# Fitting a nanobody to an anti-sigma factor antagonist

A surface that mixes greasy patches with charged groups poses a chemical problem: a binder must cover the first without stranding the second away from water. The site on this anti-sigma factor antagonist from Adhaeribacter was such a surface, built from helices, strands and loops. Every structure and binding outcome here was computed, not measured.

Target sequence: MKIETEKLENISIVKLYGELDASNAVKVDQTLSLLISEKPSQIWIDGTQINYISSAGLGVFLSHLQTLAEEKIELLFFGLNTKIKHVFAILGLDTLIPIVHSREEAETYIAIQPNADLQEEPRKEA

Starting nanobody (VHH): QVQLQESGGGLVQAGGSLRLSCAASGRTSSIQIMGWFRKAPGKEREFVAAIRWMYDKIYYADSVKGRFAFSRDNAKNTVYLQMNSLKPEDTAVYYCVANLKNYLFITVEEIYTYWGQGTQVTVSS

In silico complex, binder last:
């Protein structure tokens, strides 16, 4: 399994390749722990190259949910294929963690998010 | 399975304040997003404020930022909207909203499964 990381402003993006299972869960866990320690505002998981996720692989993300909540670090996934999205739904994980189709949708989120609006008021203040 | 009950609406002069409350009952432990929308005469319903419950992270529409303060009381499963420096354009029916999924686009009314009946806020000039 290959792991790549990228920074976009105060967002950390993790791209995972191949199959996520018990054999590589420690490597993903160590990557997430390091990024969480940097206290980004969000962590995005790029799942466009994920072919398979086992229950042990999903457990890595579940084990960090409490810390993410305490640190106010939002977690989202994008680019998951239909089979993997179905696994998330069966386990109820899609109720806790947003899953979107693409990186472009995640970028739209930060562009239109109320507290991330960079525009001034439409008119001058009175 | 979630029911929302608003209170605190009324008539106030411009520059005044009101505090809205929304109490949730039913499957309240499953709530992931809770917030407020408003419907002004002749306008579409618009987002006012919401909280992502898990993260305790609050978001405001630009039109109310700095004037409205959102808060919660976890013990009572209740959220509040303190509305200060009210303007005539804040006149609307205010709706408490909730959802059991942590959807990404919290400003989109269609993601909210649960809606209160609304409380009227009228700001006179």
């Amino acid at each position: 399994m290959k792991i790549e990381t990228e920074k976009l402003e105060n967002i950390s993006i993790v791209k995972l390749y191949g199959e996520l299972d018990a054999s590589n869960a420690v490597k993903v866990d160590q990557t997430l722990s390091l990024l969480i320690s940097e206290k980004p505002s969000q962590i995005w998981i790029d799942g466009t190259q994920i072919n398979y996720i086992s229950s042990a692989g999903l457990g890595v993300f579940l084990s960090h949910l409490q810390t993410l909540a305490e640190e106010k670090i939002e977690l989202l996934f994008f680019g998951l294929n239909t089979k993997i999205k179905h696994v998330f739904a069966i386990l109820g994980l899609d109720t806790l963690i947003p899953i979107v189709h693409s990186r472009e949708e995640a970028e739209t989120y930060i562009a239109i998010q109320p507290n991330a609006d960079l525009q001034e008021e439409p008119r001058k203040e009175a | 399975q979630v029911q929302l009950q608003e209170s605190g609406g009324g008539l106030v002069q411009a520059g005044g304040s009101l505090r809205l409350s929304c109490a949730a009952s039913g499957r309240t432990s499953s709530i992931q997003i809770m917030g407020w929308f408003r419907k002004a005469p002749g306008k579409e319903r618009e987002f006012v404020a919401a909280i992502r419950w898990m993260y305790d992270k609050i978001y405001y529409a630009d039109s109310v930022k700095g004037r409205f303060a959102f808060s919660r009381d976890n013990a009572k499963n209740t959220v509040y909207l303190q509305m200060n420096s009210l303007k005539p354009e804040d006149t609307a029916v205010y709706y408490c909203v909730a959802n059991l999924k942590n959807y990404l686009f919290i400003t989109v009314e269609e993601i909210y499964t649960y809606w209160g009946q609304g409380t009227q806020v009228t700001v006179s000039s």

Numbering runs sequentially along each chain, not by an antibody scheme. All mutations were in the binder, and each mutant was built on and compared with the running best, initially the starting nanobody.

## 1. Positions 102 and 104

The first mutant changed N to A at position 102 and L to E at position 104, both in CDR3. N102 had hydrogen-bonded to the backbone of target T95 and L96, while L104 lay against target L76, P98, V100 and Y109.

In this variant, the predicted interaction was greatly weakened. No reliable pose emerged. Burying a carboxylate in a nonpolar patch was a plausible cost, though the mutations were not separated.

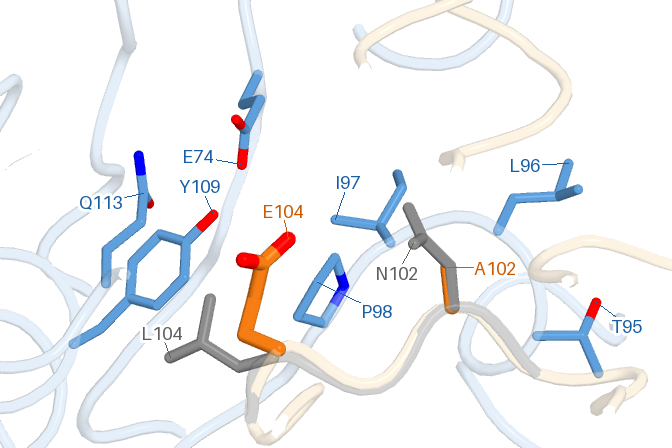
L to E at 104 and N to A at 102, overlaid on the earlier pose near target T95, L96, P98 and Y109, with old side chains gray, new ones orange and target residues blue. These views use one predicted model apiece and draw its polar contacts as dashes; a bond that most other predictions lack is treated as absent in the text.

## 2. Position 57

In CDR2, K became D at position 57. The lysine had formed a salt bridge with target E74 and a hydrogen bond to the backbone of target K72.

The short version: likely much worse binding. The complex could not be modelled confidently, perhaps because the new negative charge repelled target E74.

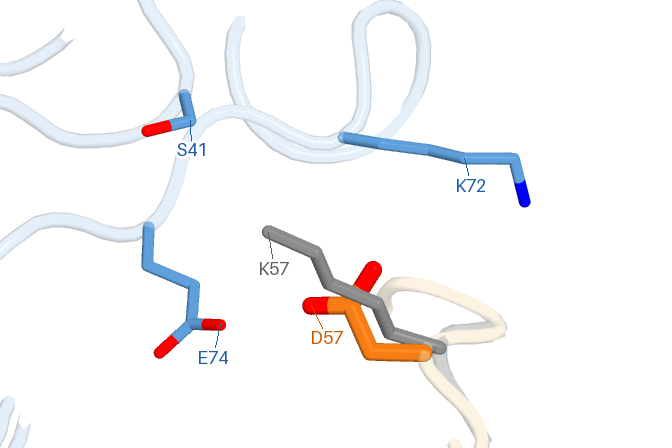
K to D at 57, overlaid on the earlier pose beside target S41, K72 and E74.

## 3. Positions 52, 58 and 59

This CDR2 mutant combined R to H at position 52, I to W at position 58 and Y to H at position 59. R52 had bonded to target E74 and Y109, I58 grazed target N115, and Y59 hydrogen-bonded to target E74 while resting on Q113 and P114.

The prediction was a far worse binder, with no dependable pose. Short, mostly neutral histidines may have served target E74 poorly, but the bulky tryptophan could also have contributed.

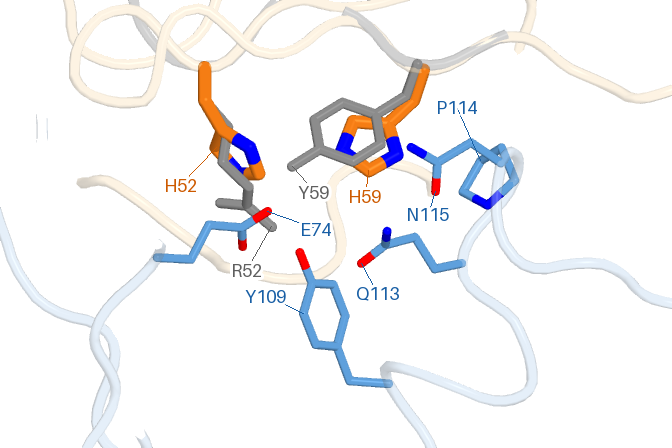
R to H at 52 and Y to H at 59, overlaid on the earlier pose near target E74, Y109 and P114.

## 4. Positions 52, 101 and 104

The mutations were R to K at position 52, K to T at position 101 and L to F at position 104. R52 and K101 had formed salt bridges with target E74 and D94 respectively, and L104 occupied the nonpolar patch.

The flag here was a possible affinity gain, and this mutant became the running best. K52 kept its salt bridge, while T101 touched only target T95. F104 retained the leucine's contacts, reached target Q42, A106 and I110, and made a backbone hydrogen bond to target Q113. Fuller coverage of the patch was an attractive explanation, though no mutation was tested alone.

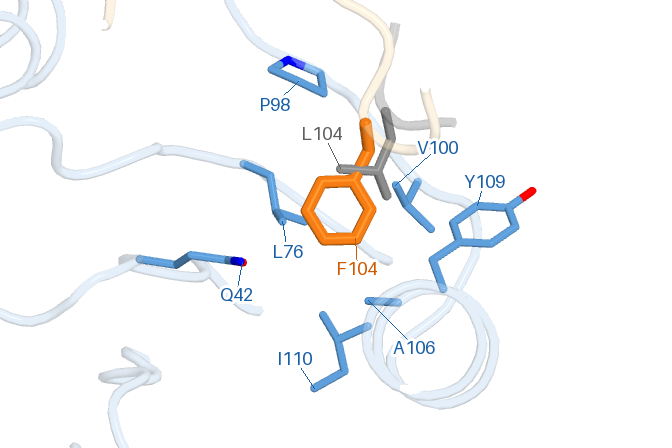
L to F at 104 among target Q42, L76, P98, V100, A106, Y109 and I110.

## 5. Position 56

Here D became R at position 56 in CDR2. The aspartate had held target K72 through a salt bridge and a backbone hydrogen bond.

The modelled interaction was severely weakened, and the binder's placement was uncertain. The change removed the lysine's charge partner and probably introduced repulsion.

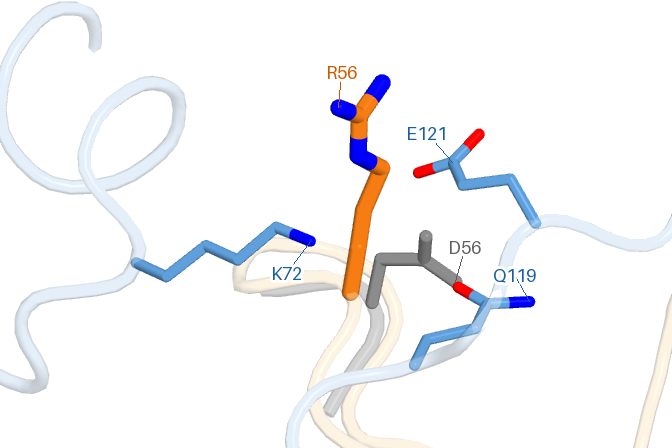
D to R at 56 near target K72, Q119 and E121.

## 6. Positions 55, 56 and 104

This mutant changed Y to I at position 55, D to Y at position 56 and F to Y at position 104. Y55 in CDR2 had nestled against target L68, A69 and K72 through E74, hydrogen-bonding to the L75 backbone. D56 paired with target K72, and F104 covered the nonpolar patch.

In brief, much worse binding was expected. Without a trustworthy pose, the suspects were a lost ring, a lost salt bridge and a hydroxyl pushed into greasy surroundings.

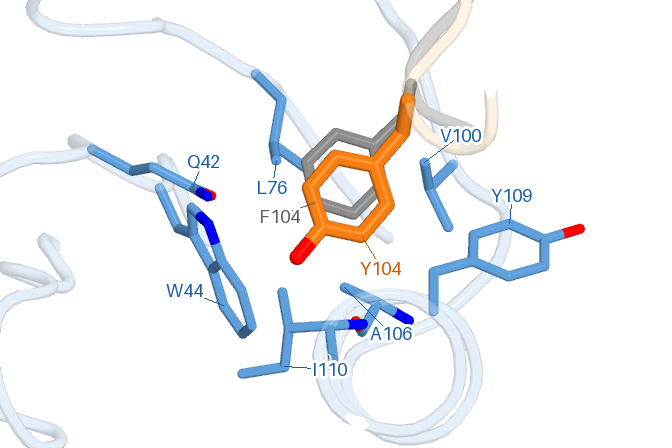
F to Y at 104, overlaid on the earlier pose among target Q42, W44, L76, V100 and Y109.

## 7. Positions 105 and 106

In CDR3, F became Y at position 105 and I became P at position 106. F105 had rested on target Y109, I112 and Q113, and the backbone of I106 hydrogen-bonded to target Q113.

The result was a worse predicted binder. Y105 kept the same neighbours, but P106 only brushed target Q113, and binder F104 lost target I110. Proline has no backbone NH and restricts loop shape, which may explain the missing hydrogen bond.

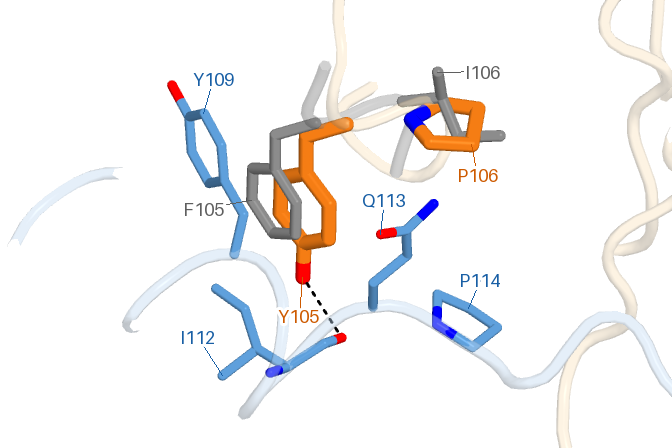
F to Y at 105 and I to P at 106 beside target Y109, I112, Q113 and P114.

## 8. Position 59

The single mutation was Y to L at position 59. The tyrosine had hydrogen-bonded to target E74 and lain against N115 and A116 in the target's C-terminal loop.

This one was flagged for a possible large affinity loss. L59 touched target Y109 and L118 instead, and binder D56, K57 and F104 each lost a contact. The tyrosine's size and shape may have helped seat that target loop against CDR2.

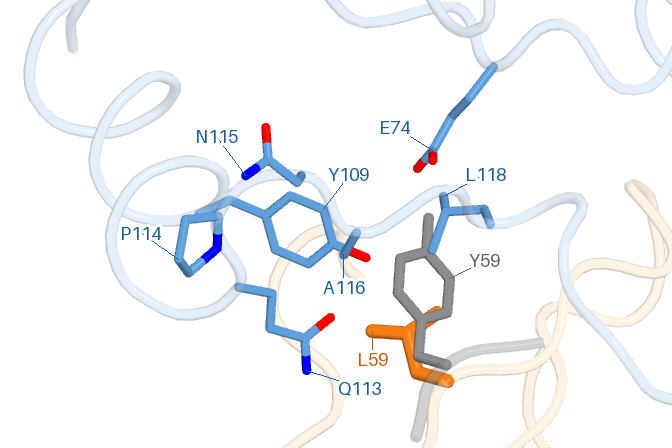
Y to L at 59 near target E74, Y109, N115, A116 and L118.

## 9. Position 105

Next, F became L at position 105, where the ring had contacted target Y109, I112 and Q113.

The computed interaction was strengthened, making this mutant the running best. L105 touched the same residues, so the contacts did not explain the gain. A smaller nonpolar side chain may simply have fitted the helix more comfortably.

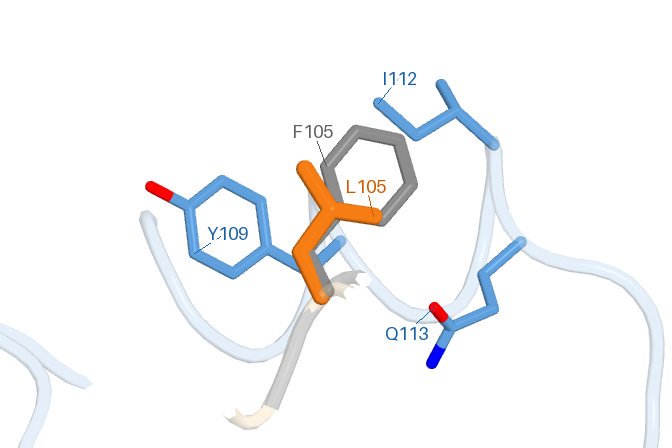
F to L at 105 against target Y109, I112 and Q113.

## 10. Positions 101 and 103

This CDR3 mutant changed T to K at position 101 and Y to G at position 103. T101 had touched target T95, while Y103 only grazed target P98.

The short version was weaker predicted binding. K101 restored the salt bridge with target D94, but binder F104 lost target P98 and framework Y60 lost target D117. Glycine may have loosened the loop by more than an ion pair could repay.

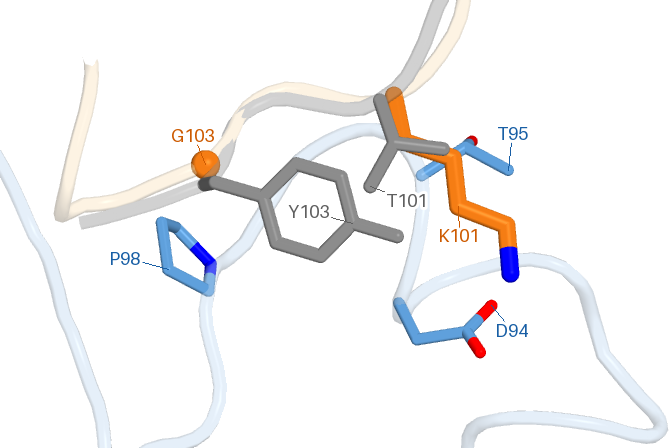
T to K at 101 and Y to G at 103 near target D94, T95 and P98.

## 11. Positions 55, 58 and 59

The mutations were Y to F at position 55, I to N at position 58 and Y to I at position 59. Y55 had hydrogen-bonded to the backbone of target L75, I58 paired backbone to backbone with target D117, and Y59 bonded to target E74 while lying along P114 to A116.

The model gave a worse binder. All those hydrogen bonds disappeared, and F55 also lost target A69 and K72. N58 bonded to target E121, I59 touched target Q113 and P114, and binder K57 gained a salt bridge with target D117. The new contacts apparently did not make up for the old.

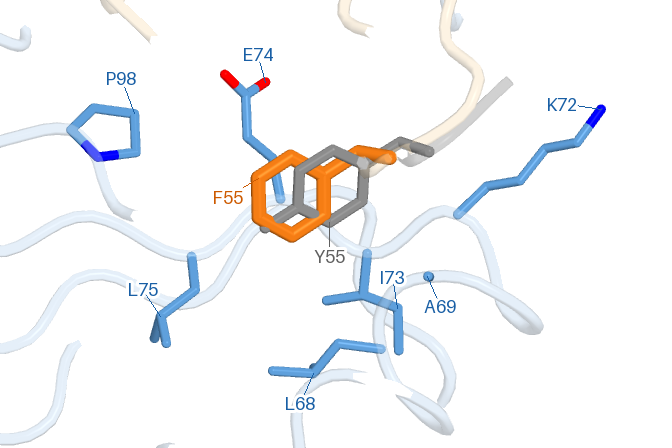
Y to F at 55 among target L68, A69, K72, I73, E74 and L75.

## 12. Positions 54, 55 and 56

In CDR2, M became L at position 54, Y became N at position 55 and D became Y at position 56. M54 had only skimmed target A69 and L96, whereas Y55 and D56 gripped the region around target K72.

The flag was a possible steep drop in affinity, and no convincing pose was found. Losing the ring and the acid together probably mattered more than replacing the peripheral methionine.

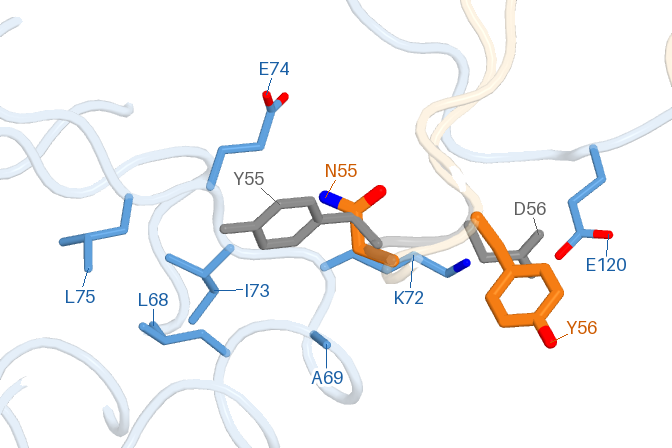
Y to N at 55 and D to Y at 56, overlaid on the earlier pose near target L68 and K72 to L75.

## 13. Positions 102 and 105

This mutant changed N to A at position 102 and L to F at position 105. N102 had bonded to the backbone of target T95 and L96, and L105 lay on target Y109, I112 and Q113.

The predicted interaction was greatly weakened. A102 kept the bond to target T95 and the packing on L96 and P98, but lost the bond to L96. F105 kept the leucine's neighbours, while binder D56 lost its backbone bond to target K72 and F104 lost target P98. Undoing the mutation of mutant 9 probably contributed, though the alanine's share was unclear.

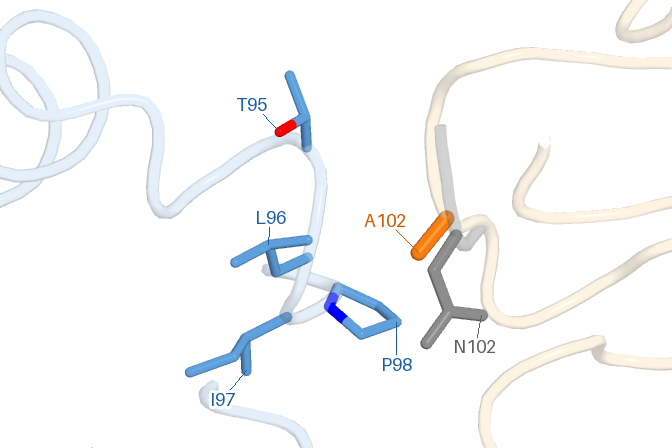
N to A at 102 beside target T95, L96, I97 and P98.

## 14. Positions 57 and 102

Here K became L at position 57 and N became A at position 102. K57 had formed a salt bridge with target E74 and hydrogen bonds to the backbone of target S41 and K72. N102 had bonded to target T95 and L96.

In short, better binding was expected, and this became the running best. L57 packed on target K72 and A116, and A102 kept its backbone bond to target T95. Binder Y55 regained a backbone bond to target K72, while Y59 lost its bond to target E74. With binder K52 still pairing with that glutamate, position 57 may have been better spent on nonpolar packing, although leucine was never tested alone.

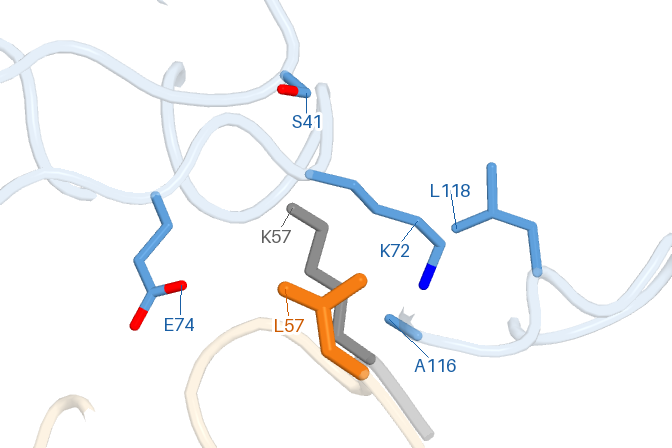
K to L at 57 near target S41, K72, E74, A116 and L118.

## 15. Position 56

This time D became P at position 56, replacing the residue that held target K72 by both side chain and backbone.

The forecast was a far worse binder, without a credible pose. As with arginine, the salt bridge was no longer possible, and proline may also have distorted CDR2.

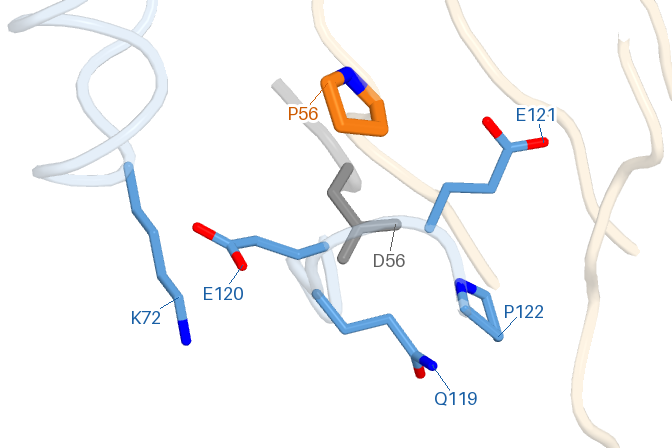
D to P at 56 near target K72 and Q119 to P122.

## 16. Position 103

The mutation was Y to F at position 103, whose only contact had been a light touch on target P98.

It drew a flag for a possible large affinity loss. F103 still grazed target P98. Binder L57 traded target A116 for E74, Y59 regained its bond to target E74, and F104 lost target I110. These small shifts did not explain so large an effect.

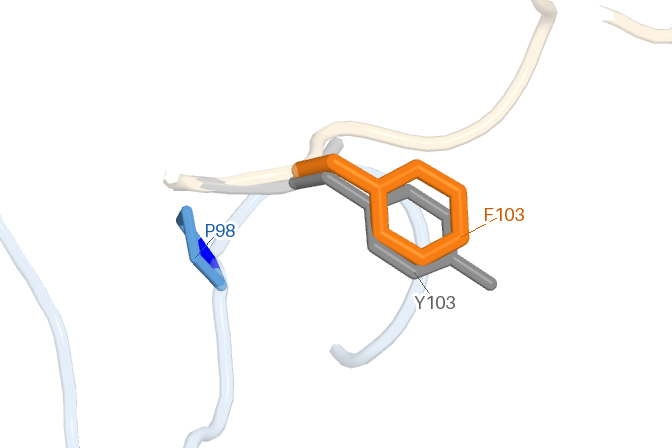
Y to F at 103 beside target P98.

## 17. Positions 56, 58 and 105

This mutant combined D to G at position 56, I to Y at position 58 and L to M at position 105. D56 had paired with target K72, I58 with the backbone of target D117, and L105 lay on target Y109, I112 and Q113.

The modelled interaction was sharply weakened, leaving no reliable pose. Losing the aspartate was the likeliest cause, given the single mutations at that position.

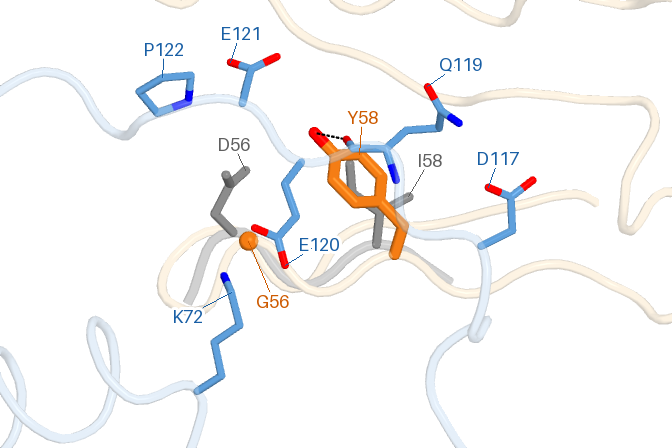
I to Y at 58 and D to G at 56 near target K72, D117 and Q119 to P122.

## 18. Positions 55, 59 and 103

The mutations were Y to H at position 55, Y to D at position 59 and Y to F at position 103. Y55 had packed around target L68 and K72, Y59 lay along target Q113, N115 and A116, and Y103 grazed target P98.

The short version: likely much worse binding, with the pose unresolved. F103 had already been costly alone, and smaller, more polar residues at 55 and 59 may have sacrificed packing too.

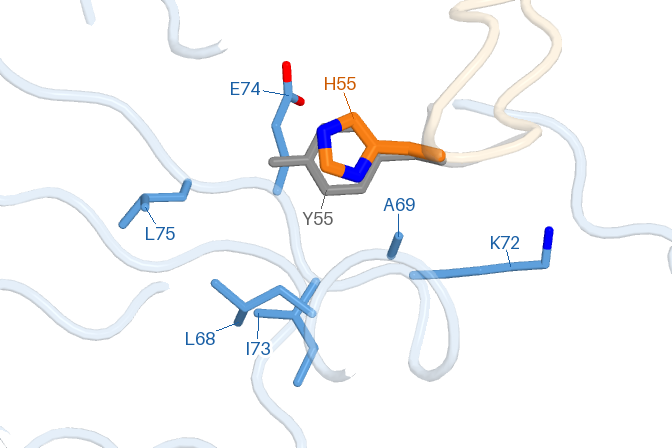
Y to H at 55, overlaid on the earlier pose among target L68, A69 and K72 to L75.

## What the target wants from a binder

The overall best was mutant 14, predicted to bind far better than the start, with a confidently modelled interface. It carried K52, T101 and F104 from mutant 4, L105 from mutant 9, and its own L57 and A102.

Final sequence: QVQLQESGGGLVQAGGSLRLSCAASGRTSSIQIMGWFRKAPGKEREFVAAIKWMYDLIYYADSVKGRFAFSRDNAKNTVYLQMNSLKPEDTAVYYCVANLTAYFLITVEEIYTYWGQGTQVTVSS

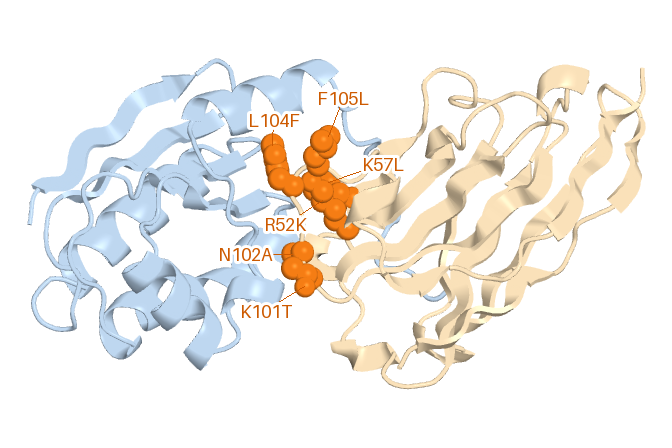
The final complex, with the target pale blue, the binder pale orange and side chains that differ from the start as orange spheres.

In CDR2, the predictions favored an acid at 56 for target K72 and a cation at 52 for target E74. They favored tyrosine at 55, packing near target L68 and bonding to the L75 backbone, and at 59, along the target's C-terminal loop. Position 57 accepted a nonpolar leucine.

In CDR3, they favored a large nonpolar side chain at 104, over target L76, V100, Y109 and I110, though phenylalanine's benefit was never isolated. Leucine was preferred to phenylalanine at 105, and tyrosine was worth keeping at 103 despite its slight contact. The backbones of binder positions 58, 102 and 106 supplied hydrogen bonds to target D117, T95 and Q113 respectively.

The predictions argued most directly against arginine or proline at 56, aspartate at 57, leucine at 59 and phenylalanine at 103. Evidence from combined mutations also discouraged replacing Y55, putting polar groups at 104 and placing proline at 106.